User: The target is an RNA-binding protein from Ruminococcus sp.

Target sequence: MKTAVNVSKGLIVRATAGRESGRLFVITETENQYCMIADGKSRKLSSPKRKNPRHLQFTEKCVDLNNMTDRKLKKILSQYSEELT

Starting minibinder: QNQEEEERREDIRDLLGDIIDLMAELRAIERRLGGAAVNDPRYQRIRNSLIDTIRALREELAQ

Predicted starting complex, target first:
């Protein structure tokens, strides 16, 4: 289900297709028709993956990406994932 | 400029690449575990991702 959400840098999303399916990421960059996503684990901040927004489920949670590291990002997403269970 | 069609084609390529990778992962687990593979939690997760990815590919191709 696609909703009208402000897609912005730092938004936590869940992938619904691809190798990333089922896992949480943050949006690191937005363009007209695609997003770049990273989780600090399989998709590091230095090597994010391009994703069509149709294959993302958006959340309402944003993370400040200033001075972000892969280790911090992994921890944030792991903690958020536990909150959802 | 046909930007939307170019991005659709790239999305299709990405989905196909993911399908190929996911299938290779499933085959590797099957080689290791044989018939027991279907009970392995990692195998099940990868199979679900493959199903999701194939569905997404069908949706893109239908447009």
């Amino acid at each position: 289900m696609k909703t009208a959400v402000n897609v912005s840098k730092g938004l936590i999303v869940r992938a619904t297709a691809g190798r990333e399916s089922g896992r949480l990421f943050v949006i690191t960059e937005t363009e007209n028709q695609y997003c770049m996503i990273a989780d600090g684990k399989s998709r590091k901040l230095s090597s994010p993956k391009r994703k069509n927004p149709r294959h993302l489920q958006f959340t309402e949670k944003c993370v400040d990406l200033n001075n972000m590291t892969d280790r911090k990002l992994k921890k944030i997403l792991s903690q958020y994932s536990e909150e959802l269970t | 400029q046909n930007q939307e069609e170019e991005e659709r084609r790239e999305d299709i390529r990405d989905l196909l690449g993911d399908i190929i990778d996911l299938m290779a992962e499933l085959r590797a687990i099957e080689r290791r575990l044989g018939g027991a593979a279907v009970n392995d939690p990692r195998y099940q997760r990868i199979r679900n991702s493959l199903i999701d990815t194939i569905r997404a590919l069908r949706e893109e191709l239908a447009q």

All structures and binding outcomes here are computed predictions, not assay measurements. In the first trial, what does changing the binder's glutamate 60 to proline do?

Model: Predicted binding is essentially unchanged, so the starting sequence remains the working design. Glu60, on helix 3, forms a salt bridge with target Arg54, whereas proline makes a backbone hydrogen bond to it. New packing elsewhere, against target His55 and Ser21, may offset the lost charge pair.

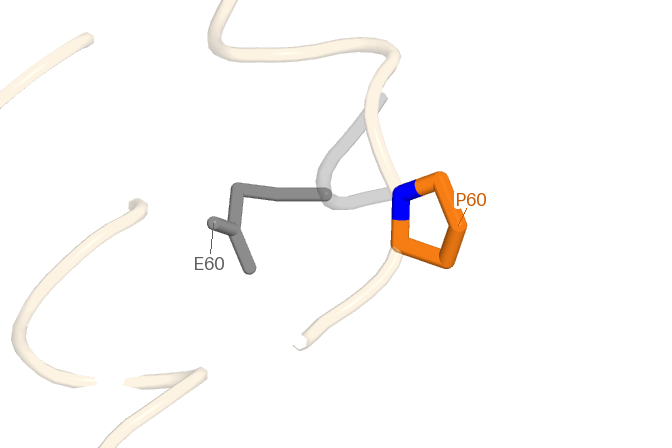
Glutamate 60 to proline, with the old binder overlaid on the new pose, the old side chain gray and the new orange; target residues, otherwise blue, are too distant to appear. Only one of the repeated predictions is pictured each time, with dashes for its possible hydrogen bonds; the discussion ignores those that don't recur across predictions.

User: What about glutamate 10 to glutamine with aspartate 18 to valine?

Model: The pair comes out far behind in the prediction. On helix 1, Glu10 pairs with target Arg50, while Asp18 pairs with target Lys49 and hydrogen-bonds to the Arg19 backbone. The variant cannot be placed reliably, perhaps because two acids facing a basic surface disappear together.

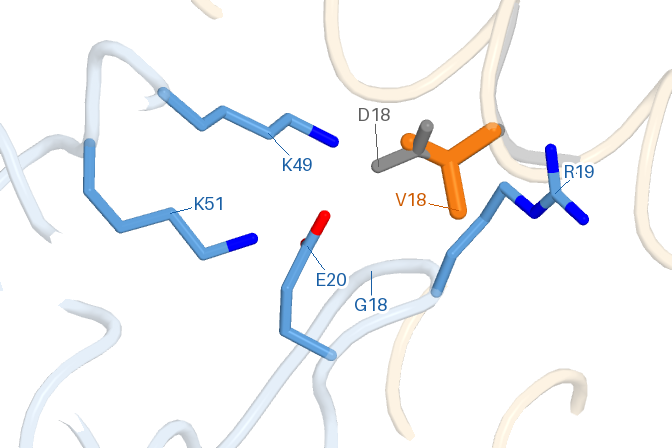
Aspartate 18 to valine, overlaid on the earlier pose beside target Gly18, Arg19, Glu20, Lys49 and Lys51.

User: And aspartate 18 to glutamate alone?

Model: Predicted binding stays about level, and Asp18 is retained. The longer acid preserves the bonds to target Lys49 and the Arg19 backbone, but still sits near the like-charged Glu20. Binder Asp21 loses its salt bridge to Arg19 while packing on target His55 increases, so the changes may cancel.

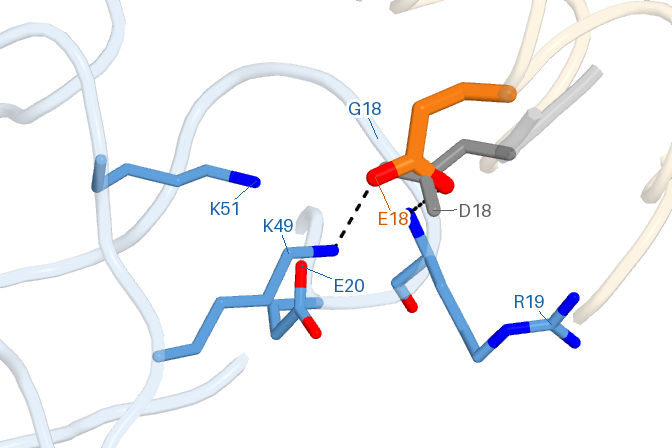
Aspartate 18 to glutamate, with target Gly18, Arg19, Glu20, Lys49 and Lys51.

User: How do glutamate 4 to arginine and glutamate 60 to lysine fare?

Model: Predicted binding is sharply reduced, with no dependable pose. Glu4 only grazes target Gln33, but Glu60 pairs with target Arg54, which a lysine could repel. That is a plausible cause, though the two charge reversals are not separated.

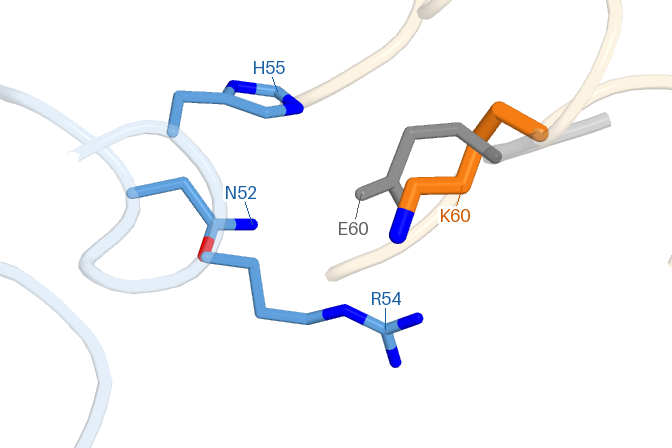
Glutamate 60 to lysine, with target Asn52, Arg54 and His55.

User: What happens with glutamate 60 to glutamine?

Model: The modelled interface improves, and this becomes the working design. The neutral amide exchanges the salt bridge for a hydrogen bond and packing against target Arg54. Binder Asp11 and Leu15 also settle against target His55, although Asp18 loses its hydrogen bond to the target backbone. Close fit may matter more here than opposite charge.

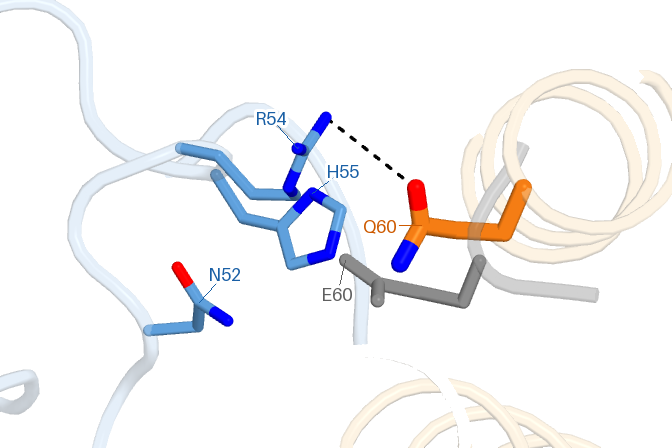
Glutamate 60 to glutamine, with target Asn52, Arg54 and His55.

User: What about glutamate 25 to glutamine plus serine 49 to arginine?

Model: This is a much poorer predicted binder, and its placement is uncertain. In the working design, Glu25 on helix 1 pairs with target Arg19, and Ser49 on helix 3 hydrogen-bonds to target Ser21. Removing an acid while adding a bulky cation near Arg19 may suit this loop badly.

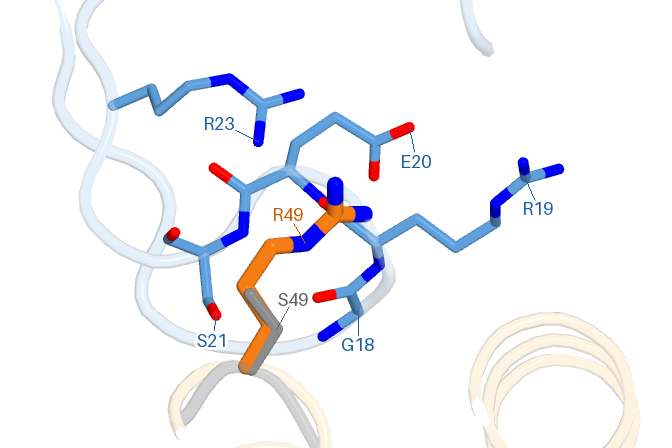
Serine 49 to arginine, overlaid on the earlier pose beside target Gly18, Arg19, Glu20, Ser21 and Arg23.

User: And leucine 15 to phenylalanine with leucine 22 to aspartate?

Model: The modelled interface deteriorates severely, leaving no trustworthy pose. These helix 1 leucines rest against target His55 and Arg19, respectively. Phenylalanine might crowd the histidine, while aspartate removes nonpolar surface from beside the arginine; either could be responsible.

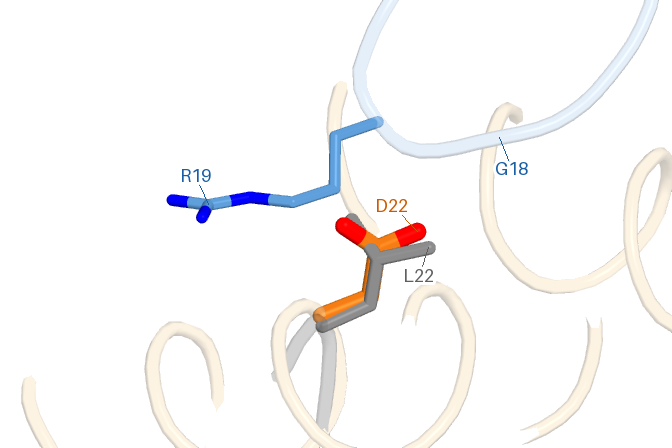
Leucine 22 to aspartate, overlaid on the earlier pose beside target Gly18 and Arg19.

User: What comes of glutamate 25 to glycine and alanine 56 to leucine?

Model: They fall far behind in the prediction, without a reliable placement. Glycine gives up the salt bridge to target Arg19 and tends to destabilize helices. Ala56, on helix 3, lightly brushes target Ala17 and His55, where leucine may lack room.

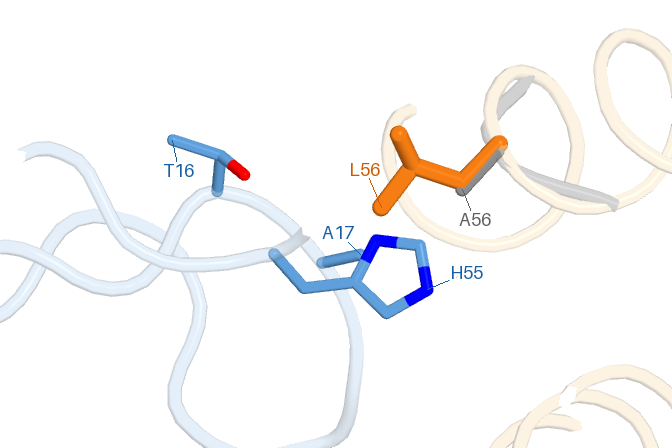
Alanine 56 to leucine, overlaid on the earlier pose beside target Thr16, Ala17 and His55.

User: How about glutamate 7 to methionine with serine 49 to alanine?

Model: This is a better predicted binder, and both replacements join Gln60 in the working design. Glu7, on helix 1, lies against target Gln33; the flexible, nonpolar methionine reaches Tyr34 as well, and binder Glu10 gains a hydrogen bond to that tyrosine. Ala49 gives up the hydrogen bond to target Ser21. The added packing may explain the gain, but neither replacement is tested alone.

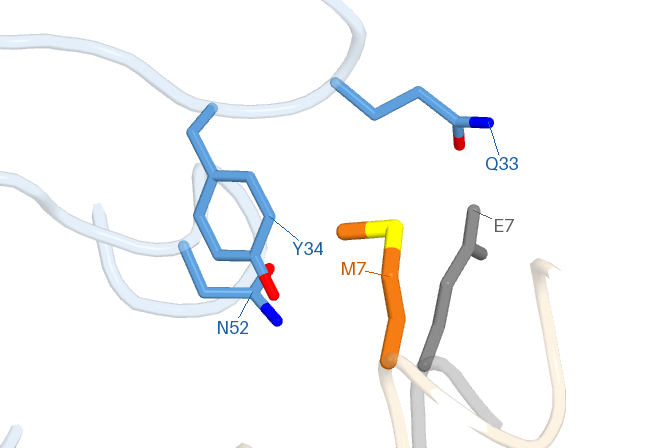
Glutamate 7 to methionine, with target Gln33, Tyr34 and Asn52.

User: What do methionine 7 to asparagine and alanine 49 to aspartate do?

Model: Predicted binding is greatly reduced, and no convincing pose emerges. The shorter, polar asparagine probably cannot reproduce methionine's packing against target Gln33 and Tyr34. Aspartate also introduces charge where alanine just skims target Gly18 and Ser21, near the acidic Glu20.

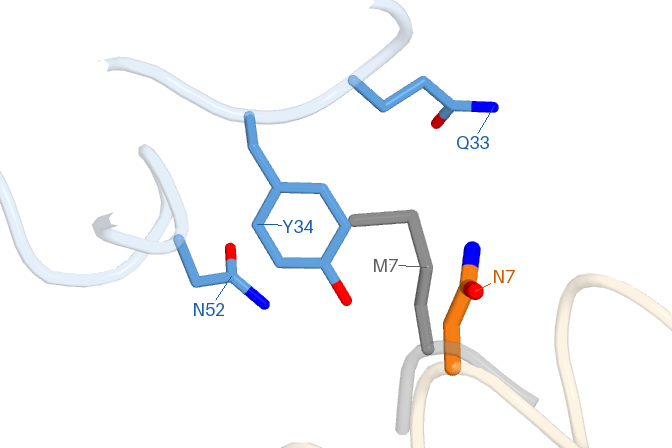
Methionine 7 to asparagine, overlaid on the earlier pose beside target Gln33, Tyr34 and Asn52.

User: What about glutamate 25 to tyrosine by itself?

Model: It comes out far behind in the prediction. Tyrosine cannot keep the salt bridge to target Arg19, and the pose is too uncertain to show what the ring does instead.

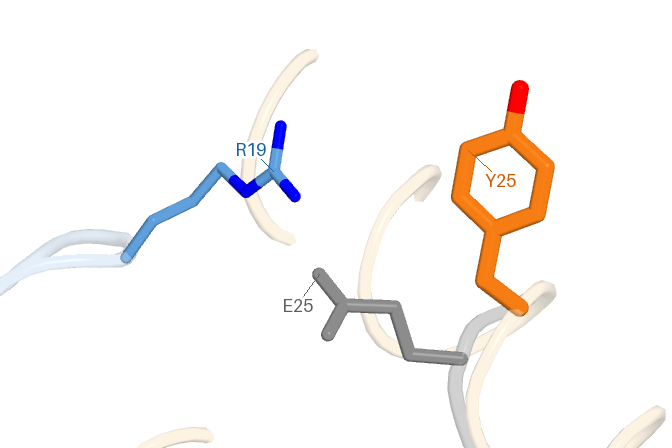
Glutamate 25 to tyrosine, overlaid on the earlier pose beside target Arg19.

User: And glutamate 25 to tryptophan?

Model: Predicted binding is about the same, so Glu25 stays. Tryptophan lies against target Arg19, and its broad ring apparently compensates for the salt bridge. Loss of charge alone therefore cannot account for the tyrosine result, which the contacts leave unexplained.

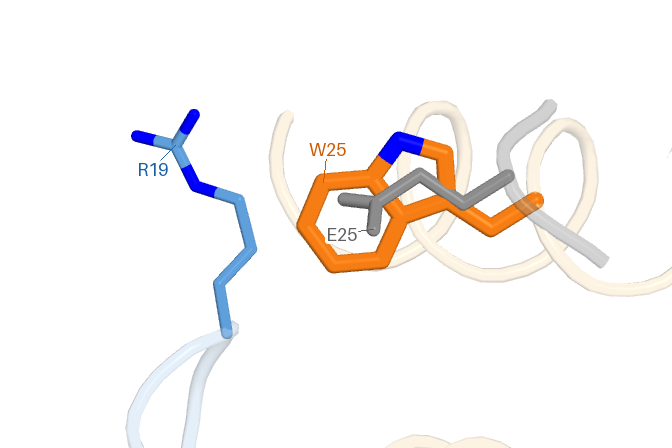
Glutamate 25 to tryptophan, with target Arg19.

User: How does methionine 7 to glutamate fare with aspartate 52 to asparagine?

Model: The modelled interface deteriorates. Glu7 touches and hydrogen-bonds to target Gln33, but both it and binder Glu10 lose their contacts with target Tyr34. On helix 3, the new asparagine keeps aspartate's hydrogen bond to target Ser21. The Tyr34 losses thus seem the likelier cause, despite a salt bridge gained between binder Asp14 and target Arg50.

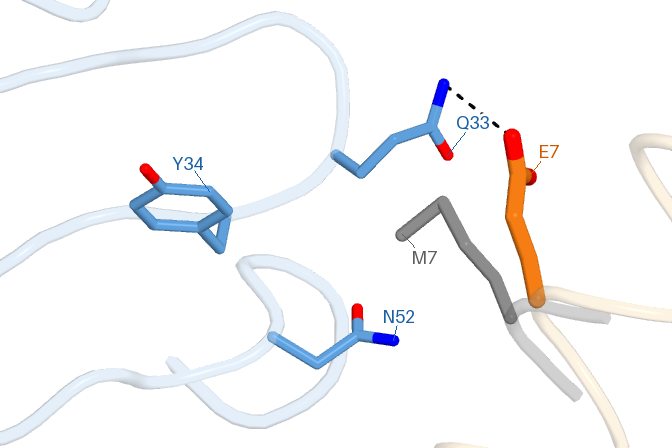
Methionine 7 to glutamate, with target Gln33, Tyr34 and Asn52.

User: What about leucine 22 to tyrosine with glutamate 25 to isoleucine?

Model: The result is a far poorer predicted binder with no settled pose. Both original residues engage target Arg19, one by packing and one by charge. A larger ring and a branched nonpolar side chain may together disrupt that arrangement.

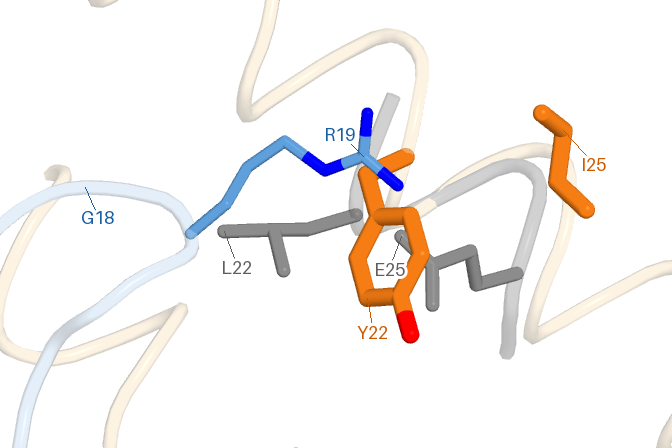
Leucine 22 to tyrosine and glutamate 25 to isoleucine, overlaid on the earlier pose beside target Gly18 and Arg19.

User: What does threonine 53 to glutamine do?

Model: Predicted binding drops steeply. Thr53, on helix 3, sits against target Gly18 and hydrogen-bonds to its backbone. Glycine permits a close approach, so glutamine may be too long, although the variant gives no reliable pose to confirm this.

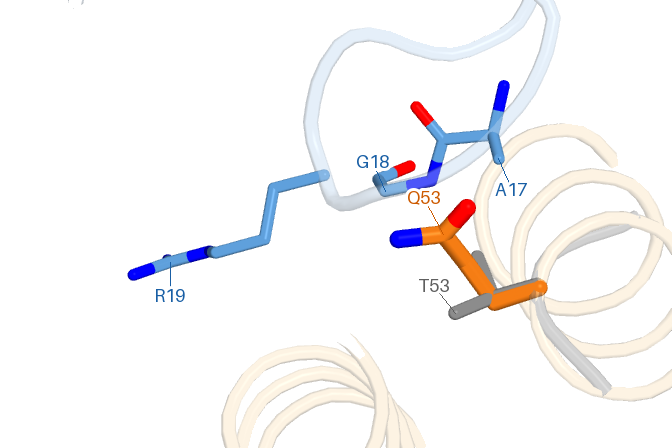
Threonine 53 to glutamine, overlaid on the earlier pose beside target Ala17, Gly18 and Arg19.

User: And glutamate 10 to phenylalanine with glutamate 25 to lysine?

Model: Predicted binding is reduced. Phe10 rests against target Arg50 but forfeits the salt bridge to it and the hydrogen bond to Tyr34. Lys25 puts a positive charge beside target Arg19, probably turning attraction into repulsion. Binder Leu15 and Gln60 also lose packing, and new contacts with target Asn52 and Lys49 apparently do not compensate.

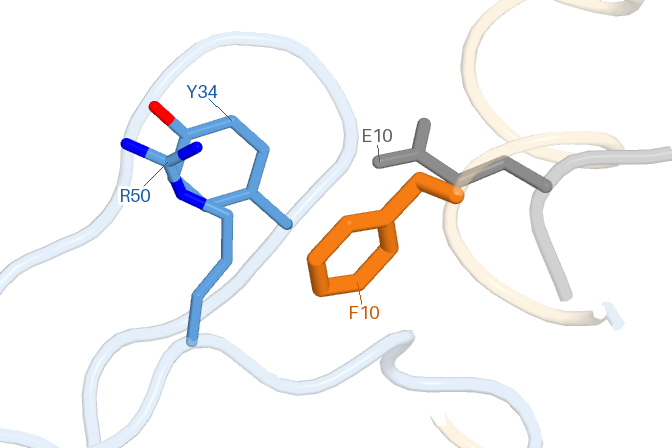
Glutamate 10 to phenylalanine, with target Tyr34 and Arg50.

User: What happens with methionine 7 to aspartate and alanine 49 to serine?

Model: The pair comes out behind in the prediction. The short Asp7 scarcely reaches target Gln33 and loses the packing against Tyr34, while Ser49 does not recover its hydrogen bond to target Ser21. This again suggests that methionine's reach matters.

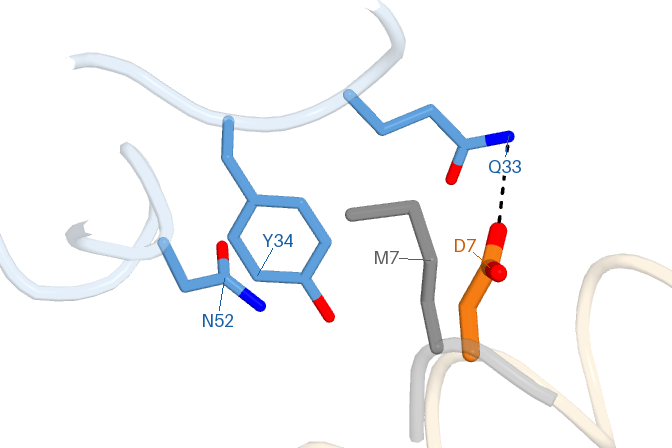
Methionine 7 to aspartate, with target Gln33, Tyr34 and Asn52.

User: How about aspartate 21 to serine?

Model: Predicted binding hardly changes, and the working design keeps Asp21. On helix 1, serine substitutes a hydrogen bond for aspartate's packing and salt bridge with target Arg19. That may suffice because binder Glu25 still supplies a countercharge.

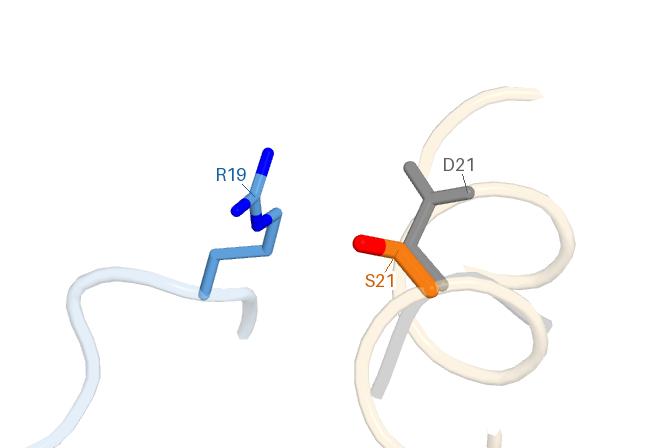
Aspartate 21 to serine, with target Arg19.

User: Which design is best overall?

Model: It combines glutamate 7 to methionine, serine 49 to alanine and glutamate 60 to glutamine. It is a far better predicted binder than the start, with a confidently modelled interface.

Final sequence: QNQEEEMRREDIRDLLGDIIDLMAELRAIERRLGGAAVNDPRYQRIRNALIDTIRALREQLAQ

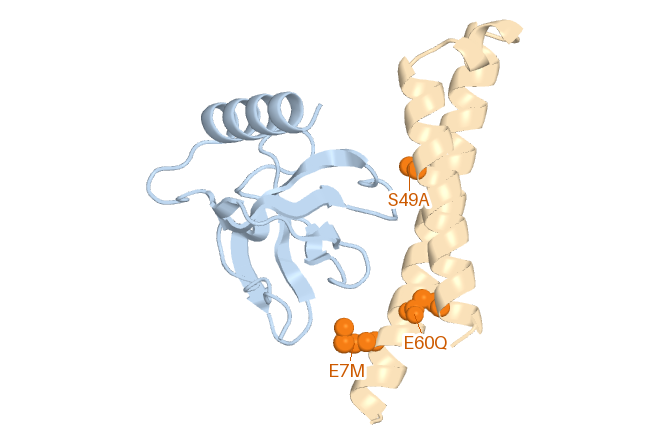
The final complex, with the target pale blue, the binder pale orange and side chains that differ from the start as orange spheres.

User: What does this target want from a binder?

Model: The predictions favor acids facing target Arg50 and Arg19, supported by nonpolar packing. On binder helix 1, that means a long nonpolar Met7 against target Gln33 and Tyr34, Glu10 linking Tyr34 and Arg50, and Asp11 and Leu15 against His55. Binder Asp18, Asp21, Leu22 and Glu25 surround target Arg19. There is some latitude there, since glutamate at 18, serine at 21 and tryptophan at 25 are each tolerated.

On helix 3, the predictions favor a small residue at 49, a hydrogen-bonding partner for target Ser21 at 52, compact Thr53 against target Gly18, and neutral Gln60 along target Arg54.

They argue most directly against tyrosine at 25 and glutamine at 53. With less certainty, because the replacements come in pairs, they also disfavor positive charges at 25, 49 or 60, short polar residues at 7, aspartate at 49, extra bulk at 15 or 56, and giving up Leu22 or the acids at 10 and 18.